The surface covered by this antibody Fv lay on a DUF982 domain-containing protein from Phyllobacteriaceae. It consisted mainly of two helical stretches and the loop between them, with a mix of hydrophobic, polar and basic side chains.

Target sequence: MDRLQFFSPVRVSLGSGHPVQEIDSVAEATVFLRNWPVGRRGPVYLCAVNCCAAAMNGQMSAEEVRKSFSSFARITGLLRDRAQSPISRDAYGGALPNRPASESQ

Starting Fv: VH: QVQLVQSGAEVKKPGSSVKVSCKASGYTLTDHSISWVRQAPGQGLEYLGIISPYEGNANYNEKFKGRVTITADKSTSTAYMELSSLRSEDTAVYYCARDSRSYFTLKPGDDVWGQGTMVTVSS VL: DVVMTQSPLSLPVTLGQPASISCRSSQSSLLFELFMPLYWFQQRPGQSPRRLIYEVSNRDSGVPDRFSGSGSGTDFTLKISRVEAEDVGVYYCMQTFLTSITFGQGTKLEIK

Modelled complex:
Amino acid sequence: MDRLQFFSPVRVSLGSGHPVQEIDSVAEATVFLRNWPVGRRGPVYLCAVNCCAAAMNGQMSAEEVRKSFSSFARITGLLRDRAQSPISRDAYGGALPNRPASESQ
Amino acid sequence: QVQLVQSGAEVKKPGSSVKVSCKASGYTLTDHSISWVRQAPGQGLEYLGIISPYEGNANYNEKFKGRVTITADKSTSTAYMELSSLRSEDTAVYYCARDSRSYFTLKPGDDVWGQGTMVTVSS
Amino acid sequence: DVVMTQSPLSLPVTLGQPASISCRSSQSSLLFELFMPLYWFQQRPGQSPRRLIYEVSNRDSGVPDRFSGSGSGTDFTLKISRVEAEDVGVYYCMQTFLTSITFGQGTKLEIK
């Protein structure tokens, strides 16, 4: 059951002023992807979803899912290592809004 | 407070097109997708398509692909649905609806629908 | 395409009695079940639709607890434990599997 834990968490944030979340498992990644808006479900999203399903069927390792989910998070501008990228390009060629770090509370 | 206010009723001739607007207020348009749904008189709900103003892309119900165009204008906080080559069967109330989940919170928020726009296609 | 089939299409109910509406999807898969992509909407006469239930069984804010959703696989149910006069309207199930969105045909609930 817990064999689907990631060796290290993927750190994500939905934007400036939002808390960083740590996604530690295939199950947590699946819940995150389930809540992702339909209008943003492009090829990189579908890849991450398929990897989660494959791991739950025993056909893919948790680490392979972590890599796929990290790619999804990076391309969609969610990945938070140390600093948020001010501009990133997603799979559909759109520039993400440059969100100032407005840190009220 | 979050609102979607749609343009007024339209009467159109067959073969023409109609463009319905959906003005968002009380939130940032690019935080949510906008979907379009129609309802012919006495009939059920029918999905037309959805736009992600954040990413600038739209996805359409295959039944309407080629006749429907969904767009958004960030500067006026307004989404649009245009249906071309109108037929009498396109007579319906057209609704816009906001995706309840924000791109930035992913928590279910309030369900928000426009008031509907009656489009009548009369021969 | 996922087809959503509702039954009954017309549901007359005595005030204060329970009501049950069925929705069946044409698709079943592990991924469909994990995403719980099933929603219920209410449309009162002359009004825009209103979401009642998201992801199979979660009530929206402000929805009375006499409404409940359940189901798994291809079979889903909306129940109203005690029908009130304000519950008159048409009820739709909807699925949002990946990029596909489809509604059931609707169930008209009336007080007899």
């Amino acid at each position: 059951m817990d064999r689907l834990q990631f060796f290290s968490p993927v750190r994500v944030s939905l934007g400036s002023g939002h808390p960083v979340q740590e996604i530690d498992s295939v199950a947590e990644a699946t819940v995150f992807l389930r809540n992702w808006p339909v209008g943003r479900r492009g090829p990189v999203y579908l890849c991450a979803v398929n990897c989660c399903a494959a791991a739950m069927n025993g056909q893919m390792s948790a680490e392979e899912v972590r890599k796929s989910f990290s790619s999804f998070a990076r391309i969609t501008g969610l990945l938070r290592d140390r600093a948020q990228s001010p501009i990133s390009r997603d799979a559909y060629g759109g520039a993400l809004p440059n969100r100032p770090a407005s840190e009220s509370q | 407070q979050v609102q979607l206010v749609q343009s007024g009723a339209e009467v159109k001739k067959p073969g023409s097109s109609v463009k319905v607007s959906c003005k968002a207020s009380g939130y940032t348009l690019t935080d949510h997708s906008i979907s379009w749904v129609r309802q012919a008189p006495g009939q059920g709900l029918e999905y037309l398509g959805i736009i992600s103003p954040y990413e600038g892309n739209a996805n359409y119900n295959e039944k309407f692909k080629g006749r429907v165009t969904i767009t958004a204008d960030k500067s006026t906080s307004t989404a649009y649905m245009e249906l071309s080559s109108l037929r009498s069967e396109d007579t319906a109330v057209y609704y816009c609806a906001r995706d309840s989940r924000s791109y930035f919170t992913l928590k279910p928020g309030d369900d928000v629908w426009g008031q509907g726009t009656m489009v009548t296609v009369s021969s | 395409d996922v087809v959503m089939t509702q039954s009954p299409l017309s549901l007359p109910v005595t005030l204060g009695q329970p009501a049950s509406i069925s929705c069946r999807s044409s698709q079943s898969s592990l991924l469909f079940e994990l995403f719980m992509p099933l929603y219920w909407f209410q449309q009162r006469p002359g009004q825009s639709p209103r979401r009642l239930i998201y992801e199979v069984s979660n009530r929206d804010s402000g929805v009375p607890d006499r409404f409940s959703g359940s189901g798994s696989g291809t079979d889903f149910t909306l129940k109203i434990s005690r029908v009130e006069a304000e519950d008159v309207g048409v009820y739709y199930c909807m699925q949002t599997f990946l990029t596909s969105i489809t509604f059931g045909q609707g169930t008209k609930l009336e007080i007899k």

Every binding verdict came from a computed interface, with neither structures nor outcomes measured. Numbering is sequential along each chain and follows no antibody scheme.

The first variant was light-chain Thr96Glu in CDR-L3, where threonine only grazed target Val38 and Arg41. Predicted binding was enhanced, and this became the running best. The glutamate rested against Val38 and formed a salt bridge with Arg41. That charge pairing probably outweighed the loss of a hydrogen bond between heavy-chain Arg101 and target Asn35.

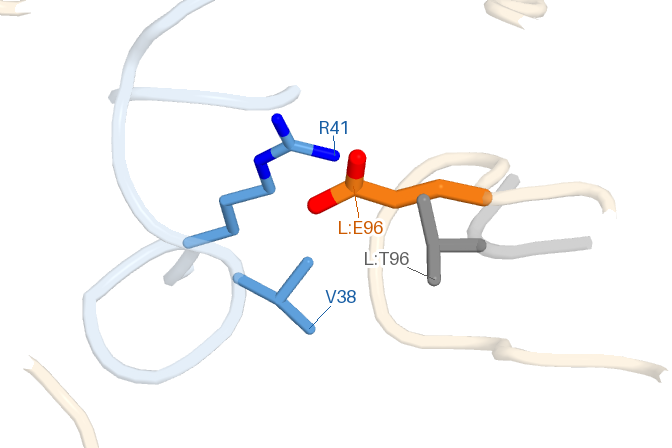
Light-chain Thr96Glu beside target Val38 and Arg41, with the old side chain gray, the new one orange and target residues blue. These views use one predicted model apiece and draw its polar contacts as dashes; the text goes by what most predictions agree on, which may be fewer bonds.

Light-chain Glu96Arg reversed the charge facing target Arg41. It was expected to lower affinity sharply. No reliable pose emerged, but trading a salt bridge for repulsion between two arginines would fit the order at this position: acidic first, neutral second, basic last.

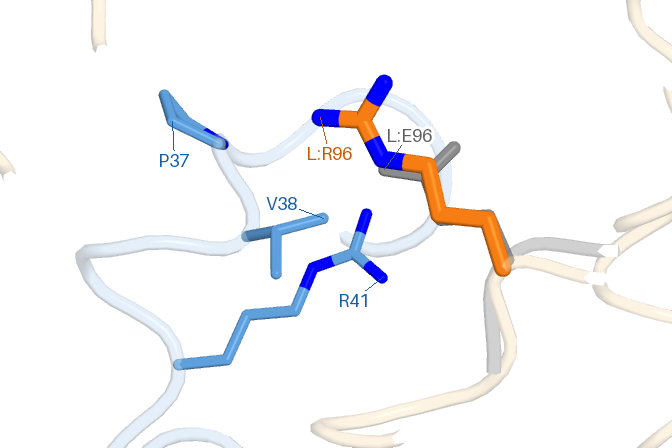
Light-chain Glu96Arg with target Pro37, Val38 and Arg41.

Heavy-chain Glu55Asp shortened a CDR-H2 side chain that lay against target Arg40 and formed a salt bridge with it. The computed comparison with the running best was about a tie, so glutamate stayed. Aspartate, one methylene shorter, held no stable contact, which suggested that this salt bridge contributed little overall.

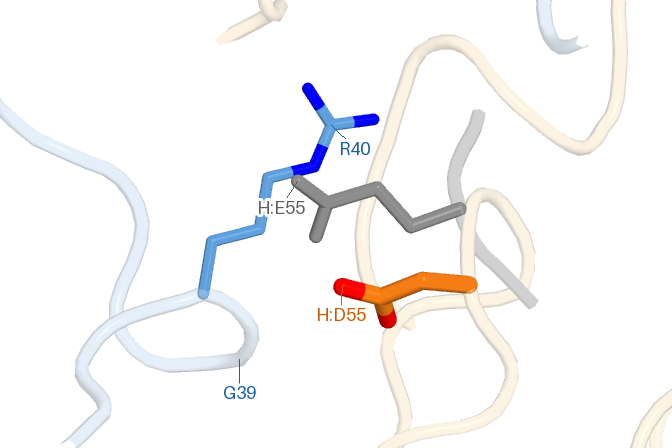
Heavy-chain Glu55Asp with target Gly39 and Arg40.

Light-chain Leu34Val altered a CDR-L1 residue that touched target Ala53 and Met56 and made a backbone hydrogen bond to target Arg34. Built into the running best, it loosened modelled binding. Valine contacted only target Thr30. Being shorter and branched closer to the backbone, it probably could not reach leucine's hydrophobic partners.

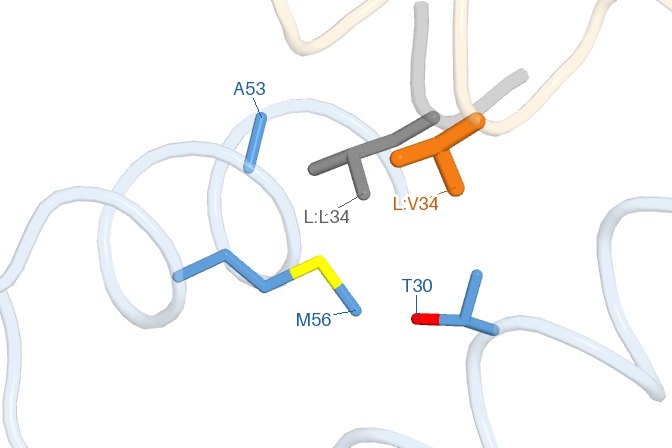
Light-chain Leu34Val with target Thr30, Ala53 and Met56.

Next came heavy-chain Arg101Ala in CDR-H3, where arginine hydrogen-bonded to the backbone of target Arg34 while sitting near the like charge of target Arg41. Predicted binding was diminished. The variant had no dependable pose to inspect, though a methyl side chain could supply neither arginine's reach nor its hydrogen bond.

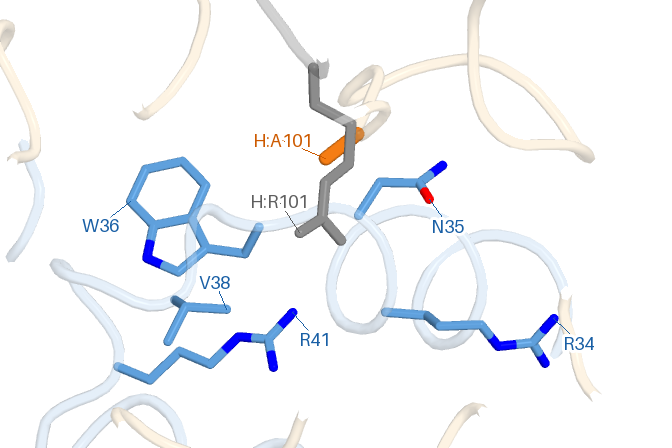
Heavy-chain Arg101Ala with target Arg34, Asn35 and Arg41.

Light-chain Glu55Lys flipped a charge in CDR-L2 that just brushed target Asn35. The replacement was expected to reduce affinity. Lysine made only glancing contact with target Arg34 and Asn35, the pose moved, and light-chain Leu30 left target Asn57. A positive charge near Arg34 may have been unwelcome even without close packing.

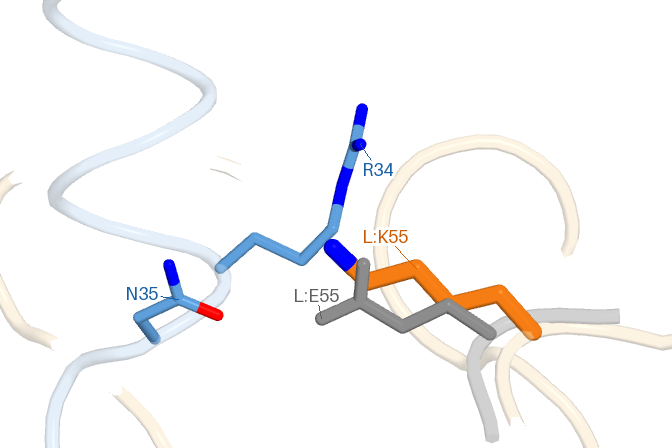
Light-chain Glu55Lys with target Arg34 and Asn35.

Heavy-chain Tyr103Glu removed a CDR-H3 ring that leaned on target Pro37 and Arg40. Predicted binding came out roughly level with the running best, and the replacement was not kept. Glutamate lost Pro37 but stayed against Arg40 and added a salt bridge to it, so one interaction may have paid for the other.

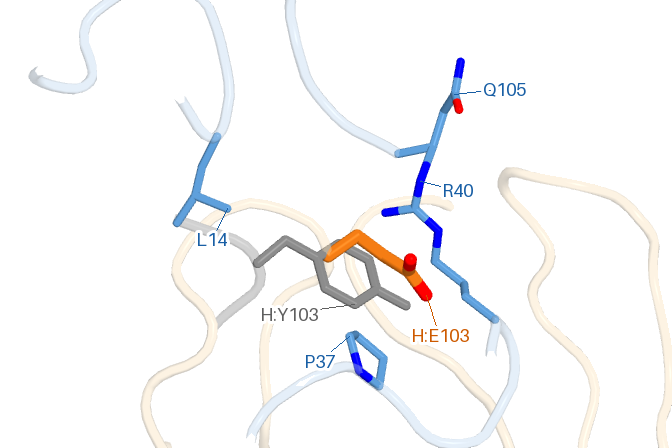
Heavy-chain Tyr103Glu with target Leu14, Pro37, Arg40 and Gln105.

Heavy-chain Arg101Gln put a neutral amide in place of the arginine bonded to the backbone of target Arg34. In the running best, it weakened computed binding. Glutamine found no lasting contact and the pose shifted, bringing heavy-chain Ser52 onto target Arg40 and taking heavy-chain Leu106 off target Leu14 and Trp36. A shorter hydrogen-bond donor apparently could not stand in for arginine.

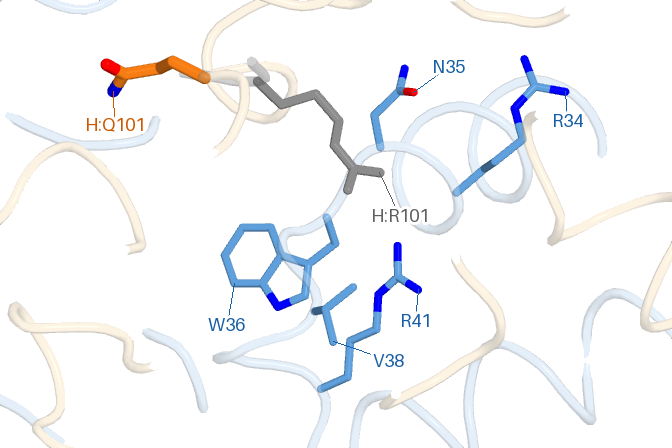
Heavy-chain Arg101Gln with target Arg34, Trp36 and Arg41.

Light-chain Leu98Trp was examined in CDR-L3, where leucine sat against target Leu46 and made a backbone hydrogen bond to target Arg41. Modelled binding fell. Tryptophan kept Leu46 but lost the hydrogen bond, and in the altered pose heavy-chain Leu106 lost target Leu14 and Trp36. The indole was probably too bulky to fit without moving the Fv.

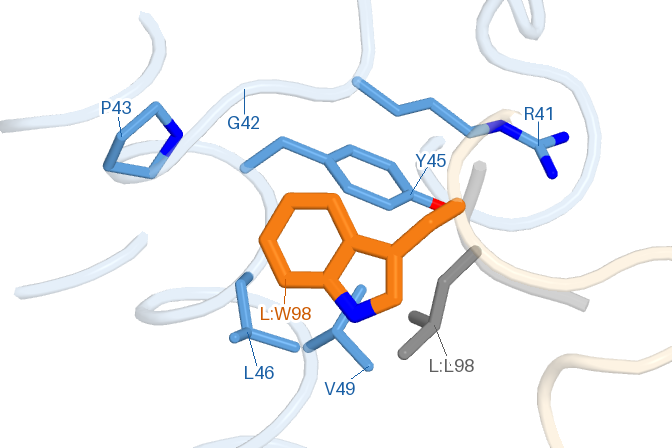
Light-chain Leu98Trp with target Arg41, Tyr45, Leu46 and Val49.

Heavy-chain Arg101Ser placed a small hydroxyl where arginine reached the backbone of target Arg34. Affinity was expected to drop. No trustworthy pose was obtained. Since alanine, glutamine and serine all fell short, arginine's long reach seemed worth more than relief from any repulsion by target Arg41.

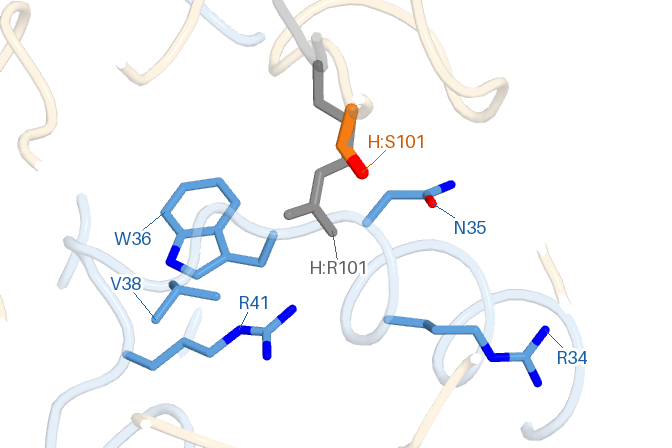
Heavy-chain Arg101Ser with target Arg34, Val38 and Arg41.

Light-chain Thr99Pro changed a CDR-L3 residue that lay against target Arg41. The predicted advantage went to the running best. Proline made no consistent contact, light-chain Glu96 lost its salt bridge to Arg41, and heavy-chain Leu106 came away from target Phe32 and Trp36. Proline's constrained backbone may have reshaped the loop that presented the glutamate.

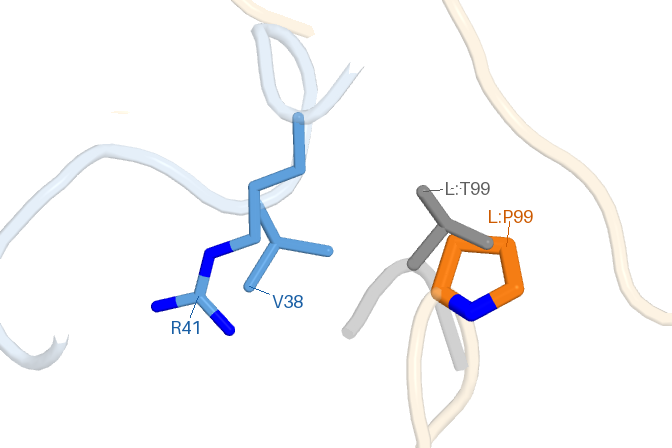
Light-chain Thr99Pro with target Val38 and Arg41.

Heavy-chain Tyr103Arg exchanged the ring on target Pro37 and Arg40 for a flexible, positive side chain. Once introduced, it tightened predicted binding and joined light-chain Glu96 in the running best. The arginine only skimmed target Leu14 and Arg40, while heavy-chain Arg101 now settled on Pro37. The benefit may have come through that neighbour, as the new residue's own contacts did not explain it.

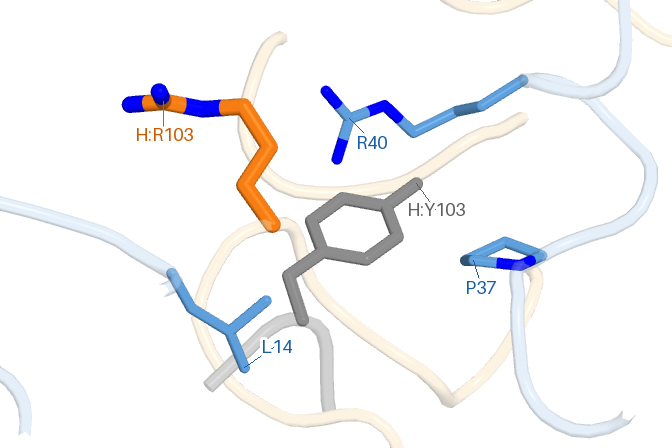
Heavy-chain Tyr103Arg with target Leu14, Pro37 and Arg40.

Heavy-chain Arg103Trp put a large aromatic where arginine lightly touched target Leu14 and Arg40. It was expected to lower affinity. Tryptophan pressed against Arg40 and heavy-chain Phe104 gained a backbone hydrogen bond to target His18, but heavy-chain Arg101 lost target Pro37. This again hinted that position 103 mattered through its effect on Arg101.

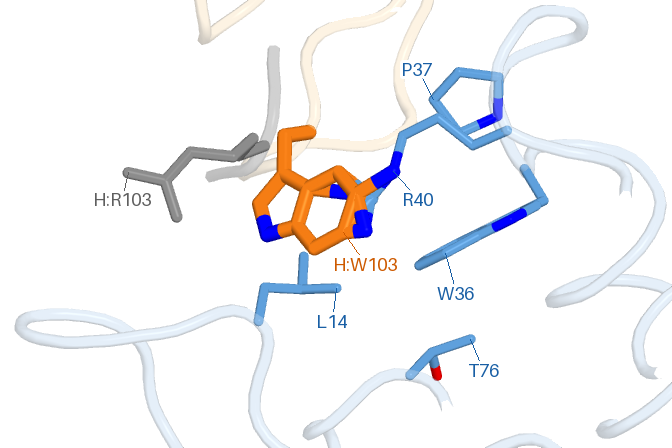
Heavy-chain Arg103Trp with target Leu14, Pro37 and Arg40.

Heavy-chain Phe104Tyr added a hydroxyl to the CDR-H3 ring resting on target His18. Against the running best, computed binding was essentially tied, and phenylalanine stayed. Tyrosine kept the His18 contact, although light-chain Leu30 lost target Met56. The shared ring probably did the work at this position.

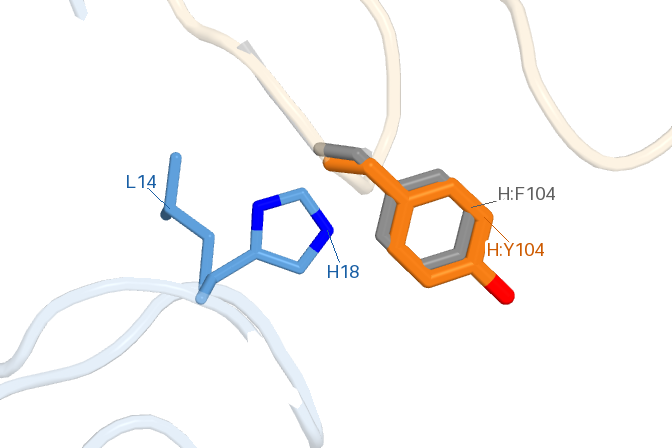
Heavy-chain Phe104Tyr with target Leu14 and His18.

Heavy-chain Ser33Ala removed a CDR-H1 hydroxyl at the fringe of target Gly39 and Arg40. Placed in the running best, it loosened predicted binding. Alanine had no persistent target contact, and the contacts did not account for the loss. Serine may have helped organize the binder's own loops.

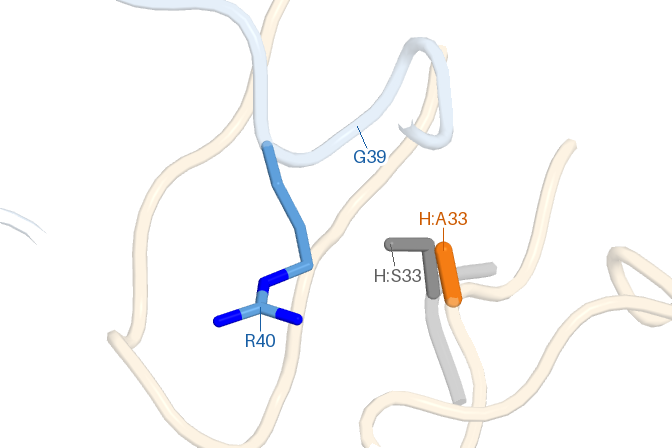
Heavy-chain Ser33Ala with target Gly39 and Arg40.

Light-chain Leu34Asn brought a polar group to a position that now touched target Thr30 and Met56 and retained its backbone hydrogen bond to target Arg34. Modelled binding was diminished. Asparagine held no stable contact and the Fv repositioned. New contacts formed elsewhere, but heavy-chain Ile50 lost target Val38 and heavy-chain Phe104 lost target His18. Together with the valine result, this suggested a need for both length and hydrophobicity.

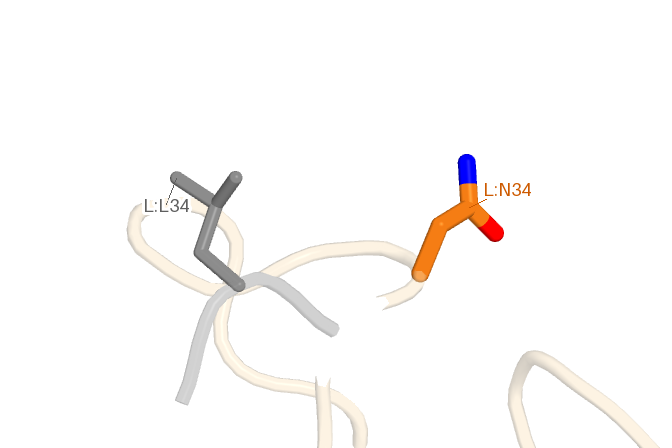
Light-chain Leu34Asn, with the old binder laid onto the new pose and no target residue close enough to draw.

Light-chain Pro37Asn replaced a CDR-L1 proline that lay against target Arg34. It was expected to raise affinity and was carried forward. Asparagine kept that contact and added a hydrogen bond to the Arg34 backbone, while heavy-chain Phe104 gained target Gly15. The likely benefit was an amide donor where proline had none.

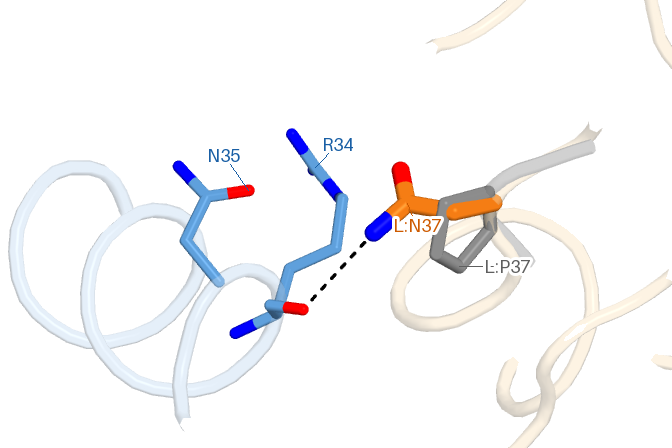
Light-chain Pro37Asn with target Arg34 and Asn35.

The overall best design combined light-chain Thr96Glu, heavy-chain Tyr103Arg and light-chain Pro37Asn. It was predicted to bind far better than the starting Fv, with a confidently modelled interface.

Final Fv: VH: QVQLVQSGAEVKKPGSSVKVSCKASGYTLTDHSISWVRQAPGQGLEYLGIISPYEGNANYNEKFKGRVTITADKSTSTAYMELSSLRSEDTAVYYCARDSRSRFTLKPGDDVWGQGTMVTVSS VL: DVVMTQSPLSLPVTLGQPASISCRSSQSSLLFELFMNLYWFQQRPGQSPRRLIYEVSNRDSGVPDRFSGSGSGTDFTLKISRVEAEDVGVYYCMQEFLTSITFGQGTKLEIK

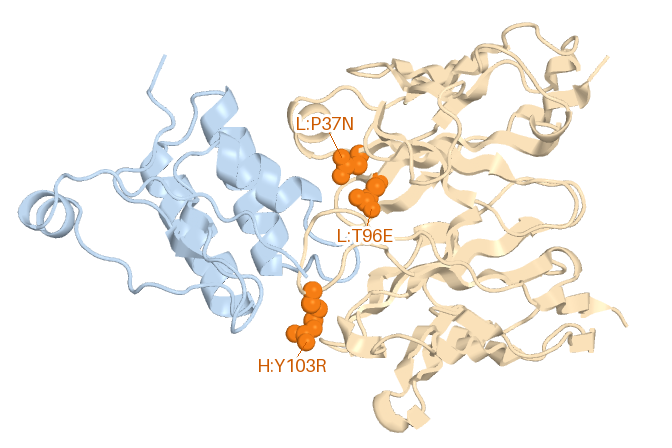
The final complex, with the target pale blue, the binder pale orange and side chains that differ from the start as orange spheres.

For this target, the predictions favored a few well-placed polar groups amid hydrophobic packing. The polar choices were glutamate at light-chain 96 to pair with target Arg41, asparagine at light-chain 37 to bond to the backbone of target Arg34, and arginine at heavy-chain 101, which ended up against target Pro37. Arginine at heavy-chain 103 and serine at heavy-chain 33 were also preferred, for less obvious reasons.

On the helices, the predictions favored leucine at light-chain 34, against target Thr30, Ala53 and Met56, and at light-chain 98, against target Leu46 and Val49. Either phenylalanine or tyrosine served at heavy-chain 104 beside target His18. Light-chain Leu30, Leu31 and Phe35 and heavy-chain Ile50 and Leu106 supplied further hydrophobic contact, though none was varied.

The predictions disfavored positive charge at light-chain 96 or 55, a shorter or polar residue at light-chain 34, tryptophan at light-chain 98 or heavy-chain 103, proline at light-chain 99, and shorter neutral residues at heavy-chain 101. Charge pairing depended on the site: a salt bridge to target Arg41 went with better predicted binding, whereas gaining or losing one to target Arg40 made little difference.